Designing a minibinder for a YbaB/EbfC family DNA-binding protein from Occultella

Target sequence: MSWQAGYEESLSKLEALTEIATTRASAMQGANARLGGVRIESWSPQRDVKVVIDSTGLIQDVEFTEAATRSSPLALNRGLMRAHDDALRALAAQVEEIAADELADSPELRESLQSTYRNGLPQRVFDDASE

Starting binder sequence: MTPEEKNKAFALLLKKIDDLEKIMEDSIKAIRNSDLSLQIKSQLYKELAKEDIPALRALREQAEAVKNAN

Predicted complex (target, then binder):
């Protein structure tokens, strides 16, 4: 192979890498900006407790209404845990949208982001206290 | 093409490779400095470090090998 042919091959590979890298960087910046704006509020079924989370899934705020003064400690506990679990499901749904919108042209990154939230959310069972 | 023209062509190619490396490094800094969770940062960093940067380093090695061959 002549050095001119090798030079042209290297230049062609560089141009392809530049397009891939800049597209990926732009897509990640867009997803990052939207994730940074996530705020999800979720109410307990009795509406005596509200939970607020951000994109980390960590509780940022909890609000108890006047109705909470009439709830048992067990009911408050279950309500809070259900509100947080509902917020986490809403977060996963919002991340699905963000990934679909921002990472449409980056399918491996899209799946990585979606999978992180799909697989990383806690699963809690709120059974009936049949009593 | 003269030896001077060859040297100038490879100088420009290697400079373009250096410029792209800086763009990739700046992207890593932007991820590191973001308010995203550590879990998300780690996932995004993994894609850059596992795919883009190794491919660029391999390209630099290839270009230098072509420059030094006859």
């Amino acid at each position: 192979m002549s050095w001119q042919a090798g030079y042209e091959e290297s230049l062609s590979k560089l141009e392809a890498l530049t397009e891939i890298a800049t597209t990926r960087a732009s897509a990640m910046q867009g997803a990052n900006a939207r994730l940074g704006g996530v705020r999800i509020e979720s109410w307990s079924p009795q509406r005596d407790v509200k939970v607020v989370i951000d994109s980390t899934g960590l509780i940022q705020d909890v609000e108890f209404t006047e109705a909470a003064t009439r709830s048992s400690p067990l009911a408050l506990n279950r309500g809070l845990m259900r509100a947080h679990d509902d917020a986490l499901r809403a977060l996963a749904a919002q991340v699905e949208e963000i990934a679909a919108d921002e990472l449409a042209d980056s399918p491996e990154l899209r799946e990585s982001l979606q999978s992180t939230y799909r697989n990383g959310l806690p699963q809690r069972v709120f059974d009936d206290a049949s009593e | 093409m003269t030896p001077e023209e060859k040297n100038k062509a490879f100088a420009l190619l290697l400079k373009k490779i250096d410029d792209l490396e800086k763009i990739m490094e700046d992207s890593i800094k932007a991820i590191r400095n973001s308010d995203l969770s550590l879990q998300i940062k780690s996932q995004l960093y993994k894609e850059l470090a596992k795919e883009d940067i190794p491919a660029l380093r391999a390209l630099r090695e290839q270009a230098e090998a072509v420059k030094n061959a006859n």

The binder has 70 residues, forming two helices joined by a loop. It lies along the target's helical stretch from Trp3 to Leu35 and also meets a second segment, from Glu108 to Tyr117. All structures and binding outcomes here are computed, and none is measured. Residues below belong to the binder unless marked as the target's.

1. Is the Gln43Glu, Gln62Lys mutant a stronger binder than the starting design? No, it is predicted to be equivalent. Glu43 sits near target Glu108, and Lys62 replaces a hydrogen bond to target Lys13 with another pairing of like charges. Both appear tolerated, and the starting sequence remains the working design.

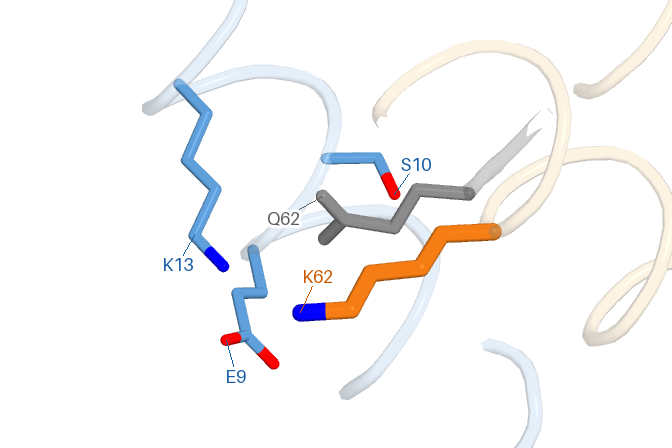
Gln62Lys beside target Glu9, Ser10 and Lys13, with the old side chain gray, the new one orange and target residues blue. Dashes in these pictures mark polar contacts in a single prediction; the discussion ignores those that don't recur across predictions.

2. Should Ala9Phe with Leu44Ile be a priority to make? Not particularly, as predicted binding is unchanged. Phe9 adds target Trp3 to its contact with target Tyr7, and Ile44 adds target Leu109, while Gln39 leaves target Thr116. The extra packing brings no evident net gain.

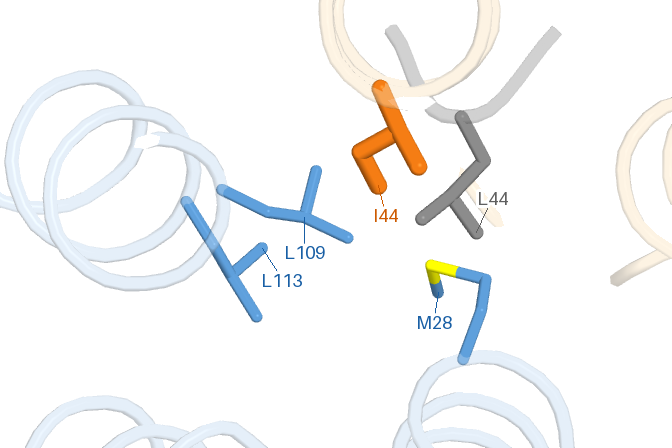
Leu44Ile with target Met28, Leu109 and Leu113.

3. Would you expect Lys16Arg with Glu51Arg to destabilise the complex? Yes, it is predicted to be far less stable, and the binder cannot be placed reliably. Glu51 normally forms a salt bridge with target Arg24, so reversing its charge may cause repulsion, though changing Lys16 beside target Leu14 could contribute.

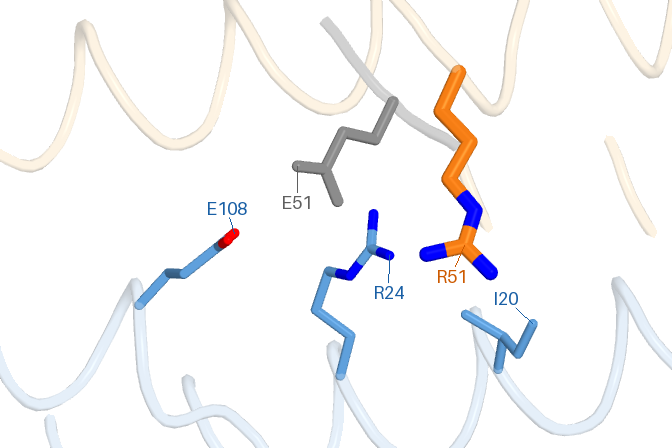
Glu51Arg with target Ile20, Arg24 and Glu108.

4. Do Ile40Lys, Ala58Ile and Gln62Lys leave binding unchanged? No, predicted binding drops sharply, leaving no dependable model of the complex. Ile40, in the second helix, rests against target Leu113 and Tyr117, where burying a lysine's charge would plausibly be costly.

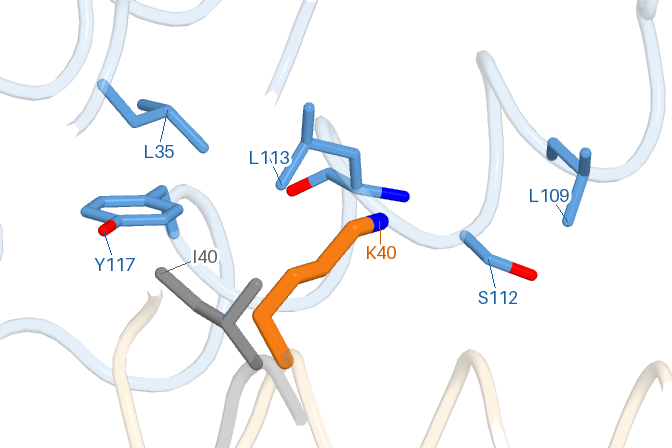
Ile40Lys overlaid on the working design's pose, with target Leu35, Leu109, Ser112, Leu113 and Tyr117.

5. Do Leu13Lys, Ser27Glu and Gln62Glu make a stronger binder? No, it is predicted to be far weaker, and its placement is uncertain. Leu13 nestles against target Tyr7, Ser10 and Leu11, while Ser27 grazes target Ala25. Charge may be unwelcome at either largely nonpolar spot.

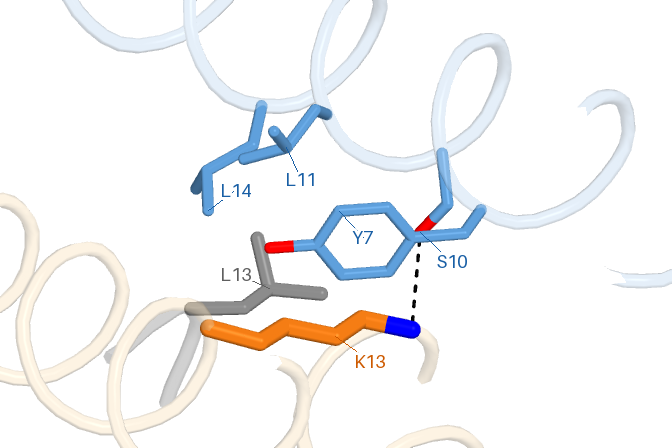
Leu13Lys with target Tyr7, Ser10, Leu11 and Leu14.

6. Does the Phe10Tyr, Ile17Tyr, Leu56Met mutant deserve priority? No, predicted binding falls. Tyr17 still meets target Leu14, but position 10 loses target Trp3 and Tyr7, and Met56 only brushes target Leu17. Gln62 also loses its hydrogen bond, so the cause could lie in several places.

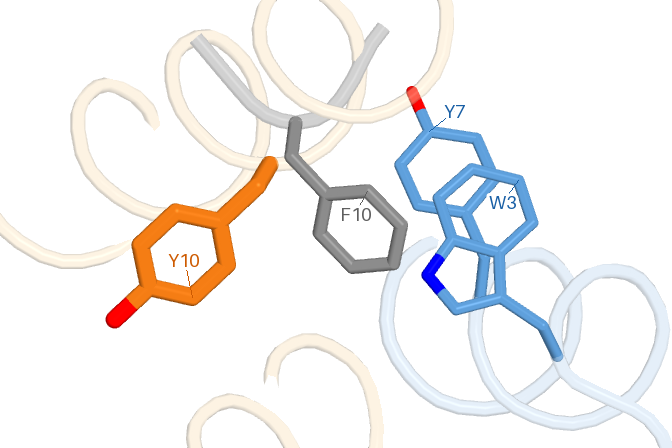
Phe10Tyr with target Trp3 and Tyr7.

7. Are Ile40Arg and Gln62Ser likely to destabilise the complex? Yes, modelled stability declines. No trustworthy bound structure emerges, but a long, charged side chain again replaces the isoleucine facing target Leu113 and Tyr117. Serine may also be too short to reach target Lys13.

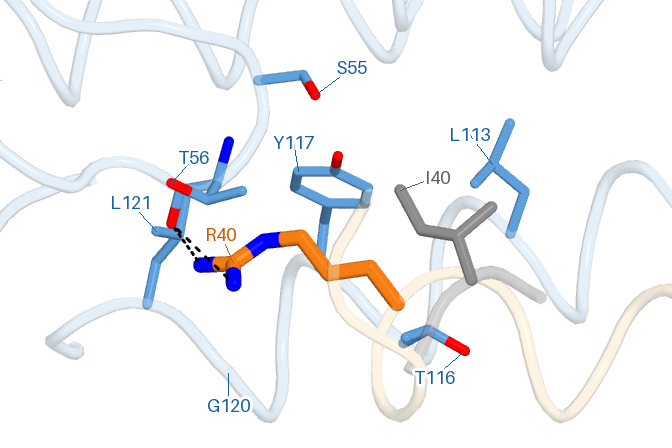
Ile40Arg with target residues including Leu113, Thr116 and Tyr117.

8. Does binding stay the same with Phe10Leu, Ile31Val and Leu36Ala? No, it is predicted to go down. Leu10 only skims target Trp3, Val31 loses target Met28, and Ala36 gives up close packing against target Asn32 and Leu35. Together, the smaller side chains probably cover too little surface.

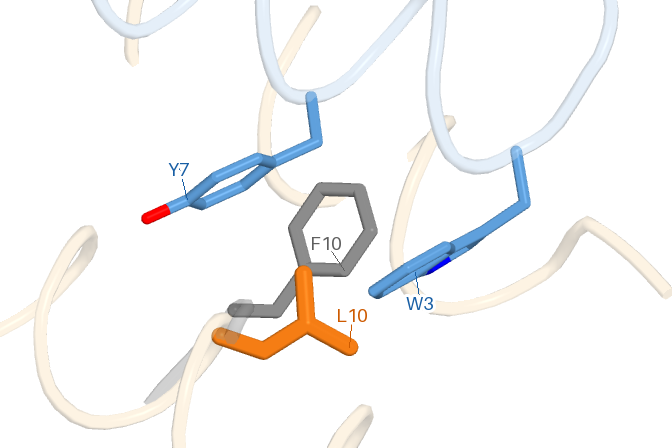
Phe10Leu with target Trp3 and Tyr7.

9. Does Ala30Ile with Tyr45Lys bind more strongly than the working design? Yes, it is predicted to, and both mutations carry forward. Where alanine has no steady partner, Ile30 reaches from the first helix to target Ala25, Met28 and Gln29. Position 45 stays clear of the target, making this new packing the likelier explanation. The gain comes even though Phe10 loses its aromatic contacts.

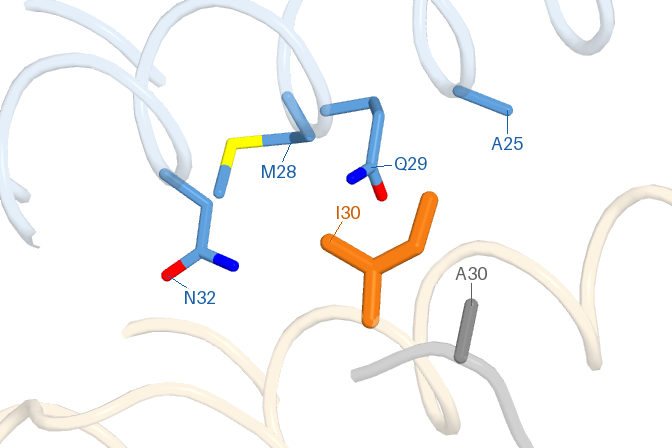
Ala30Ile with target Ala25, Met28, Gln29 and Asn32.

10. Should you prioritise the Ser27Val, Asp35Ser, Ala69Met mutant? Yes, predicted binding rises, and it becomes the working design. Val27 turns a glancing contact with target Arg24 and Ala25 into packing. In the loop, Ser35 makes backbone hydrogen bonds to target Asn32 and Ser55, which aspartate merely grazes, while position 69 stays on target Trp3. A closer fit near the loop may explain the gain.

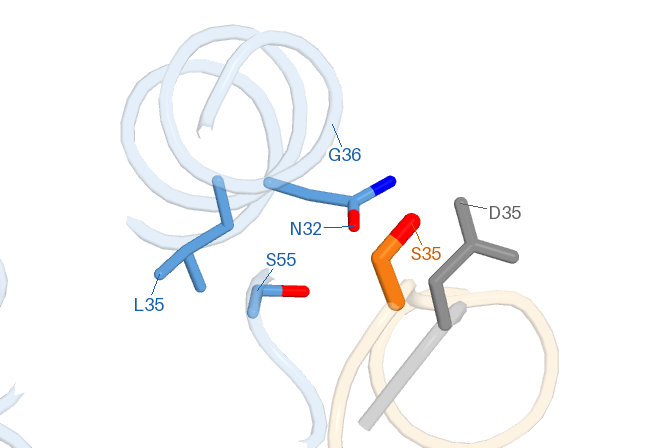
Asp35Ser with target Asn32, Leu35, Gly36 and Ser55.

11. Would Ala58Ile with Gln62Lys destabilise the complex? No, predicted stability holds, and the working design stays as it is. Ile58 finds no steady partner, while Lys62 trades a hydrogen bond to target Ser10 for a salt bridge with target Glu9, close to the target's positive Lys13. Although the background differs, this points to Ile40Lys as the problem in mutant 4.

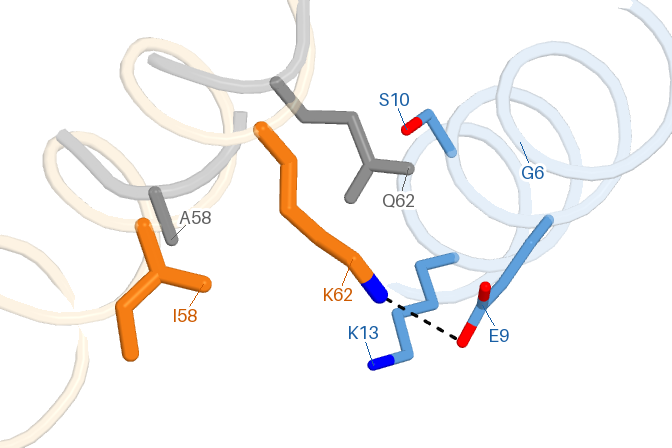
Gln62Lys and Ala58Ile with target Gly6, Glu9, Ser10 and Lys13.

12. Is binding unaffected by Ser34Phe with Leu59Trp? No, computed binding falls steeply, with no reliable docked arrangement. Ser34 lies against target Asn32, and Leu59 against target Lys13 and Leu14. Either site may lack room for an aromatic ring.

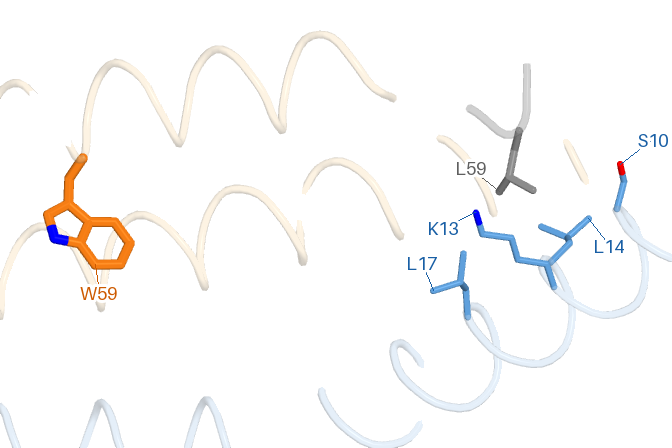
Leu59Trp overlaid on the working design's pose, with target Ser10, Lys13, Leu14 and Leu17.

13. Is the Leu20Ala, Ile30Val mutant a stronger binder? No, it is predicted to be much weaker. Ala20 loses target Leu14 and Leu17 and hardly reaches target Thr18, while Val30 leaves the patch around target Met28. The binder shifts, suggesting that one or both larger side chains hold it in register.

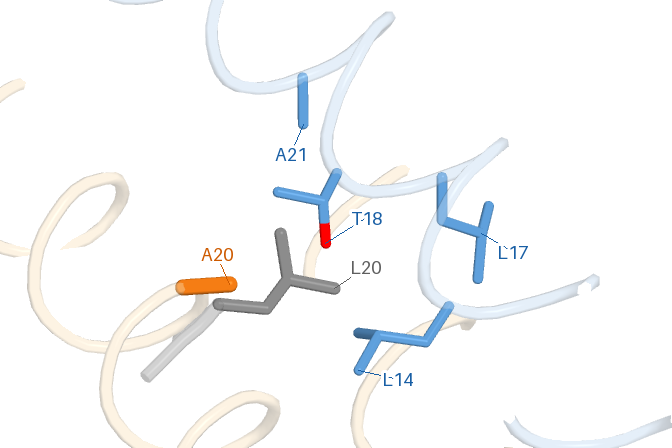
Leu20Ala with target Leu14, Leu17, Thr18 and Ala21.

14. Is the Leu12Glu, Ile40Ala, Asn70Ser mutant worth prioritising? Yes, predicted binding rises greatly, and all three mutations are kept. Ala40 retains contact with target Thr116 and Tyr117, and Ser37 gains a backbone hydrogen bond to that tyrosine. Glu12 and Ser70 scarcely meet the target, so the likeliest reading is that alanine lets the loop settle closer.

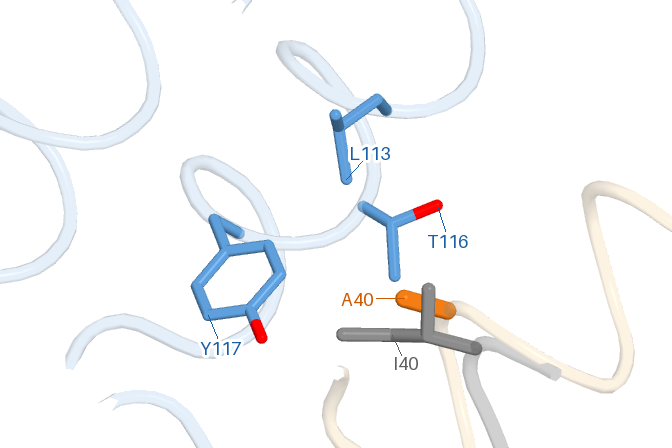
Ile40Ala with target Leu113, Thr116 and Tyr117.

15. Would you expect Leu13Phe, Val27Met and Leu59Met to destabilise the complex? No, modelled stability is about the same, and they are not adopted. Phe13 adds target Leu11 and Leu14, Met27 adds target Met28, and Met59 keeps leucine's partners. Losing Ile31's packing and Glu51's salt bridge may offset the additions.

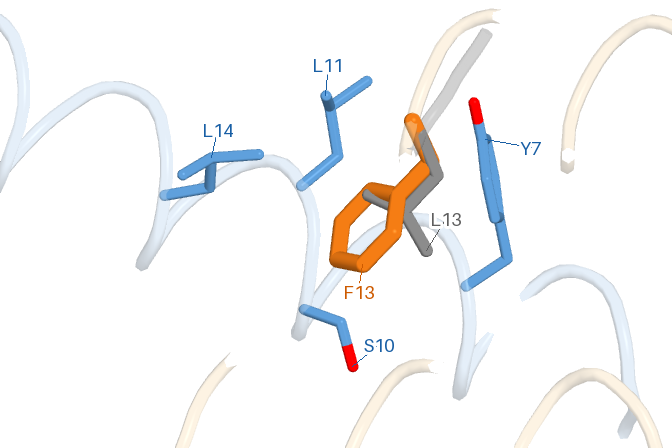
Leu13Phe with target Tyr7, Ser10, Leu11 and Leu14.

16. Do Lys6Val and Ala40Ile leave binding unchanged? No, predicted binding is far lower. Val6 still touches target Trp3, but Ile40 meets target Met28 and Leu113 in place of Thr116 and Tyr117, and the binder shifts. This supports the inference that space at position 40 is tight.

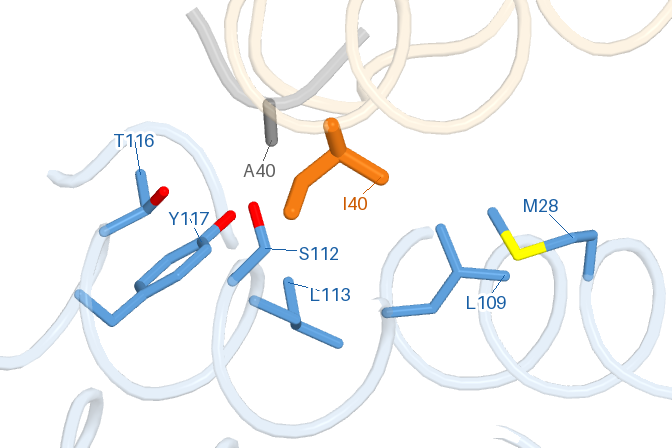
Ala40Ile with target Met28, Leu109, Ser112, Leu113, Thr116 and Tyr117.

17. Does Leu13Asn with Glu51Asp give a stronger binder? No, it is predicted to be equivalent, so the working design stands. Asn13 exchanges packing for a hydrogen bond to target Ser10. The shorter Asp51 loses both the salt bridge to target Arg24 and the nearby like charge of target Glu108, suggesting that the bridge is dispensable.

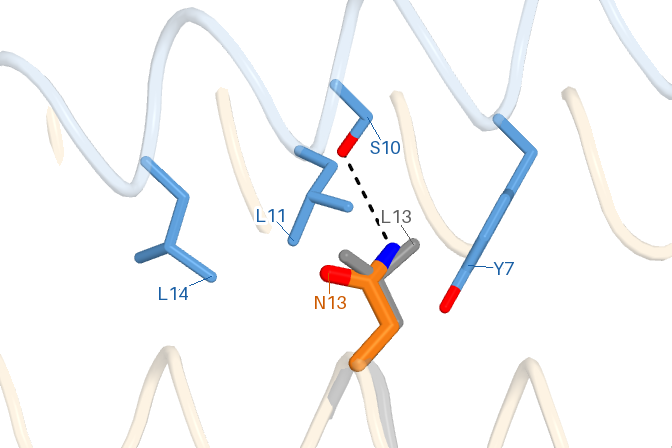
Leu13Asn with target Tyr7, Ser10, Leu11 and Leu14.

18. Should the Lys16Leu, Ala40Arg, Gln43Met mutant be high on the list to make? No, predicted binding falls. Arg40 still touches target Thr116 and Tyr117, but Ser37's hydrogen bond disappears, as though the added bulk pushes the loop away. Leu16 also loses target Leu11, while position 43 remains marginal.

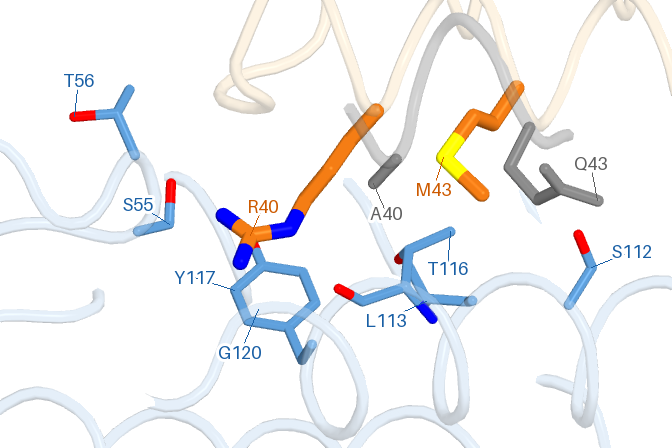
Ala40Arg and Gln43Met with target residues including Ser112, Leu113, Thr116 and Tyr117.

The best design is mutant 14, predicted to bind far better than the start, with a confidently modelled interface. It carries Leu12Glu, Ser27Val, Ala30Ile, Asp35Ser, Ile40Ala, Tyr45Lys, Ala69Met and Asn70Ser.

Final binder sequence: MTPEEKNKAFAELLKKIDDLEKIMEDVIKIIRNSSLSLQAKSQLKKELAKEDIPALRALREQAEAVKNMS

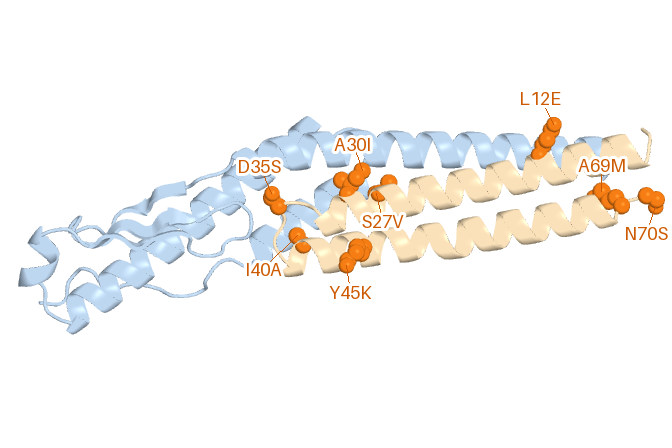
The final complex, with the target pale blue, the binder pale orange and side chains that differ from the start as orange spheres.

The predictions favor a hydrophobic first-helix face, with Leu20 against target Leu14, Leu17 and Thr18, and Val27, Ile30 and Ile31 covering the target from Arg24 to Gln29. They also favor a close-fitting loop, with backbone hydrogen bonds at Ser35 and Ser37, packing from Leu36, and a small residue at nearby position 40 facing target Thr116 and Tyr117. Leucine or methionine suits position 59, while positions 13 and 62 accept some variety.

The predictions disfavor bulk or positive charge at 40, trimming at 20 and 30 or at 10, 31 and 36, and aromatic rings at 34 and 59. Mutants carrying Lys13 with Glu27, or Arg16 with Arg51, also fare poorly. Because the mutations come in groups, each preference at a single position remains an inference.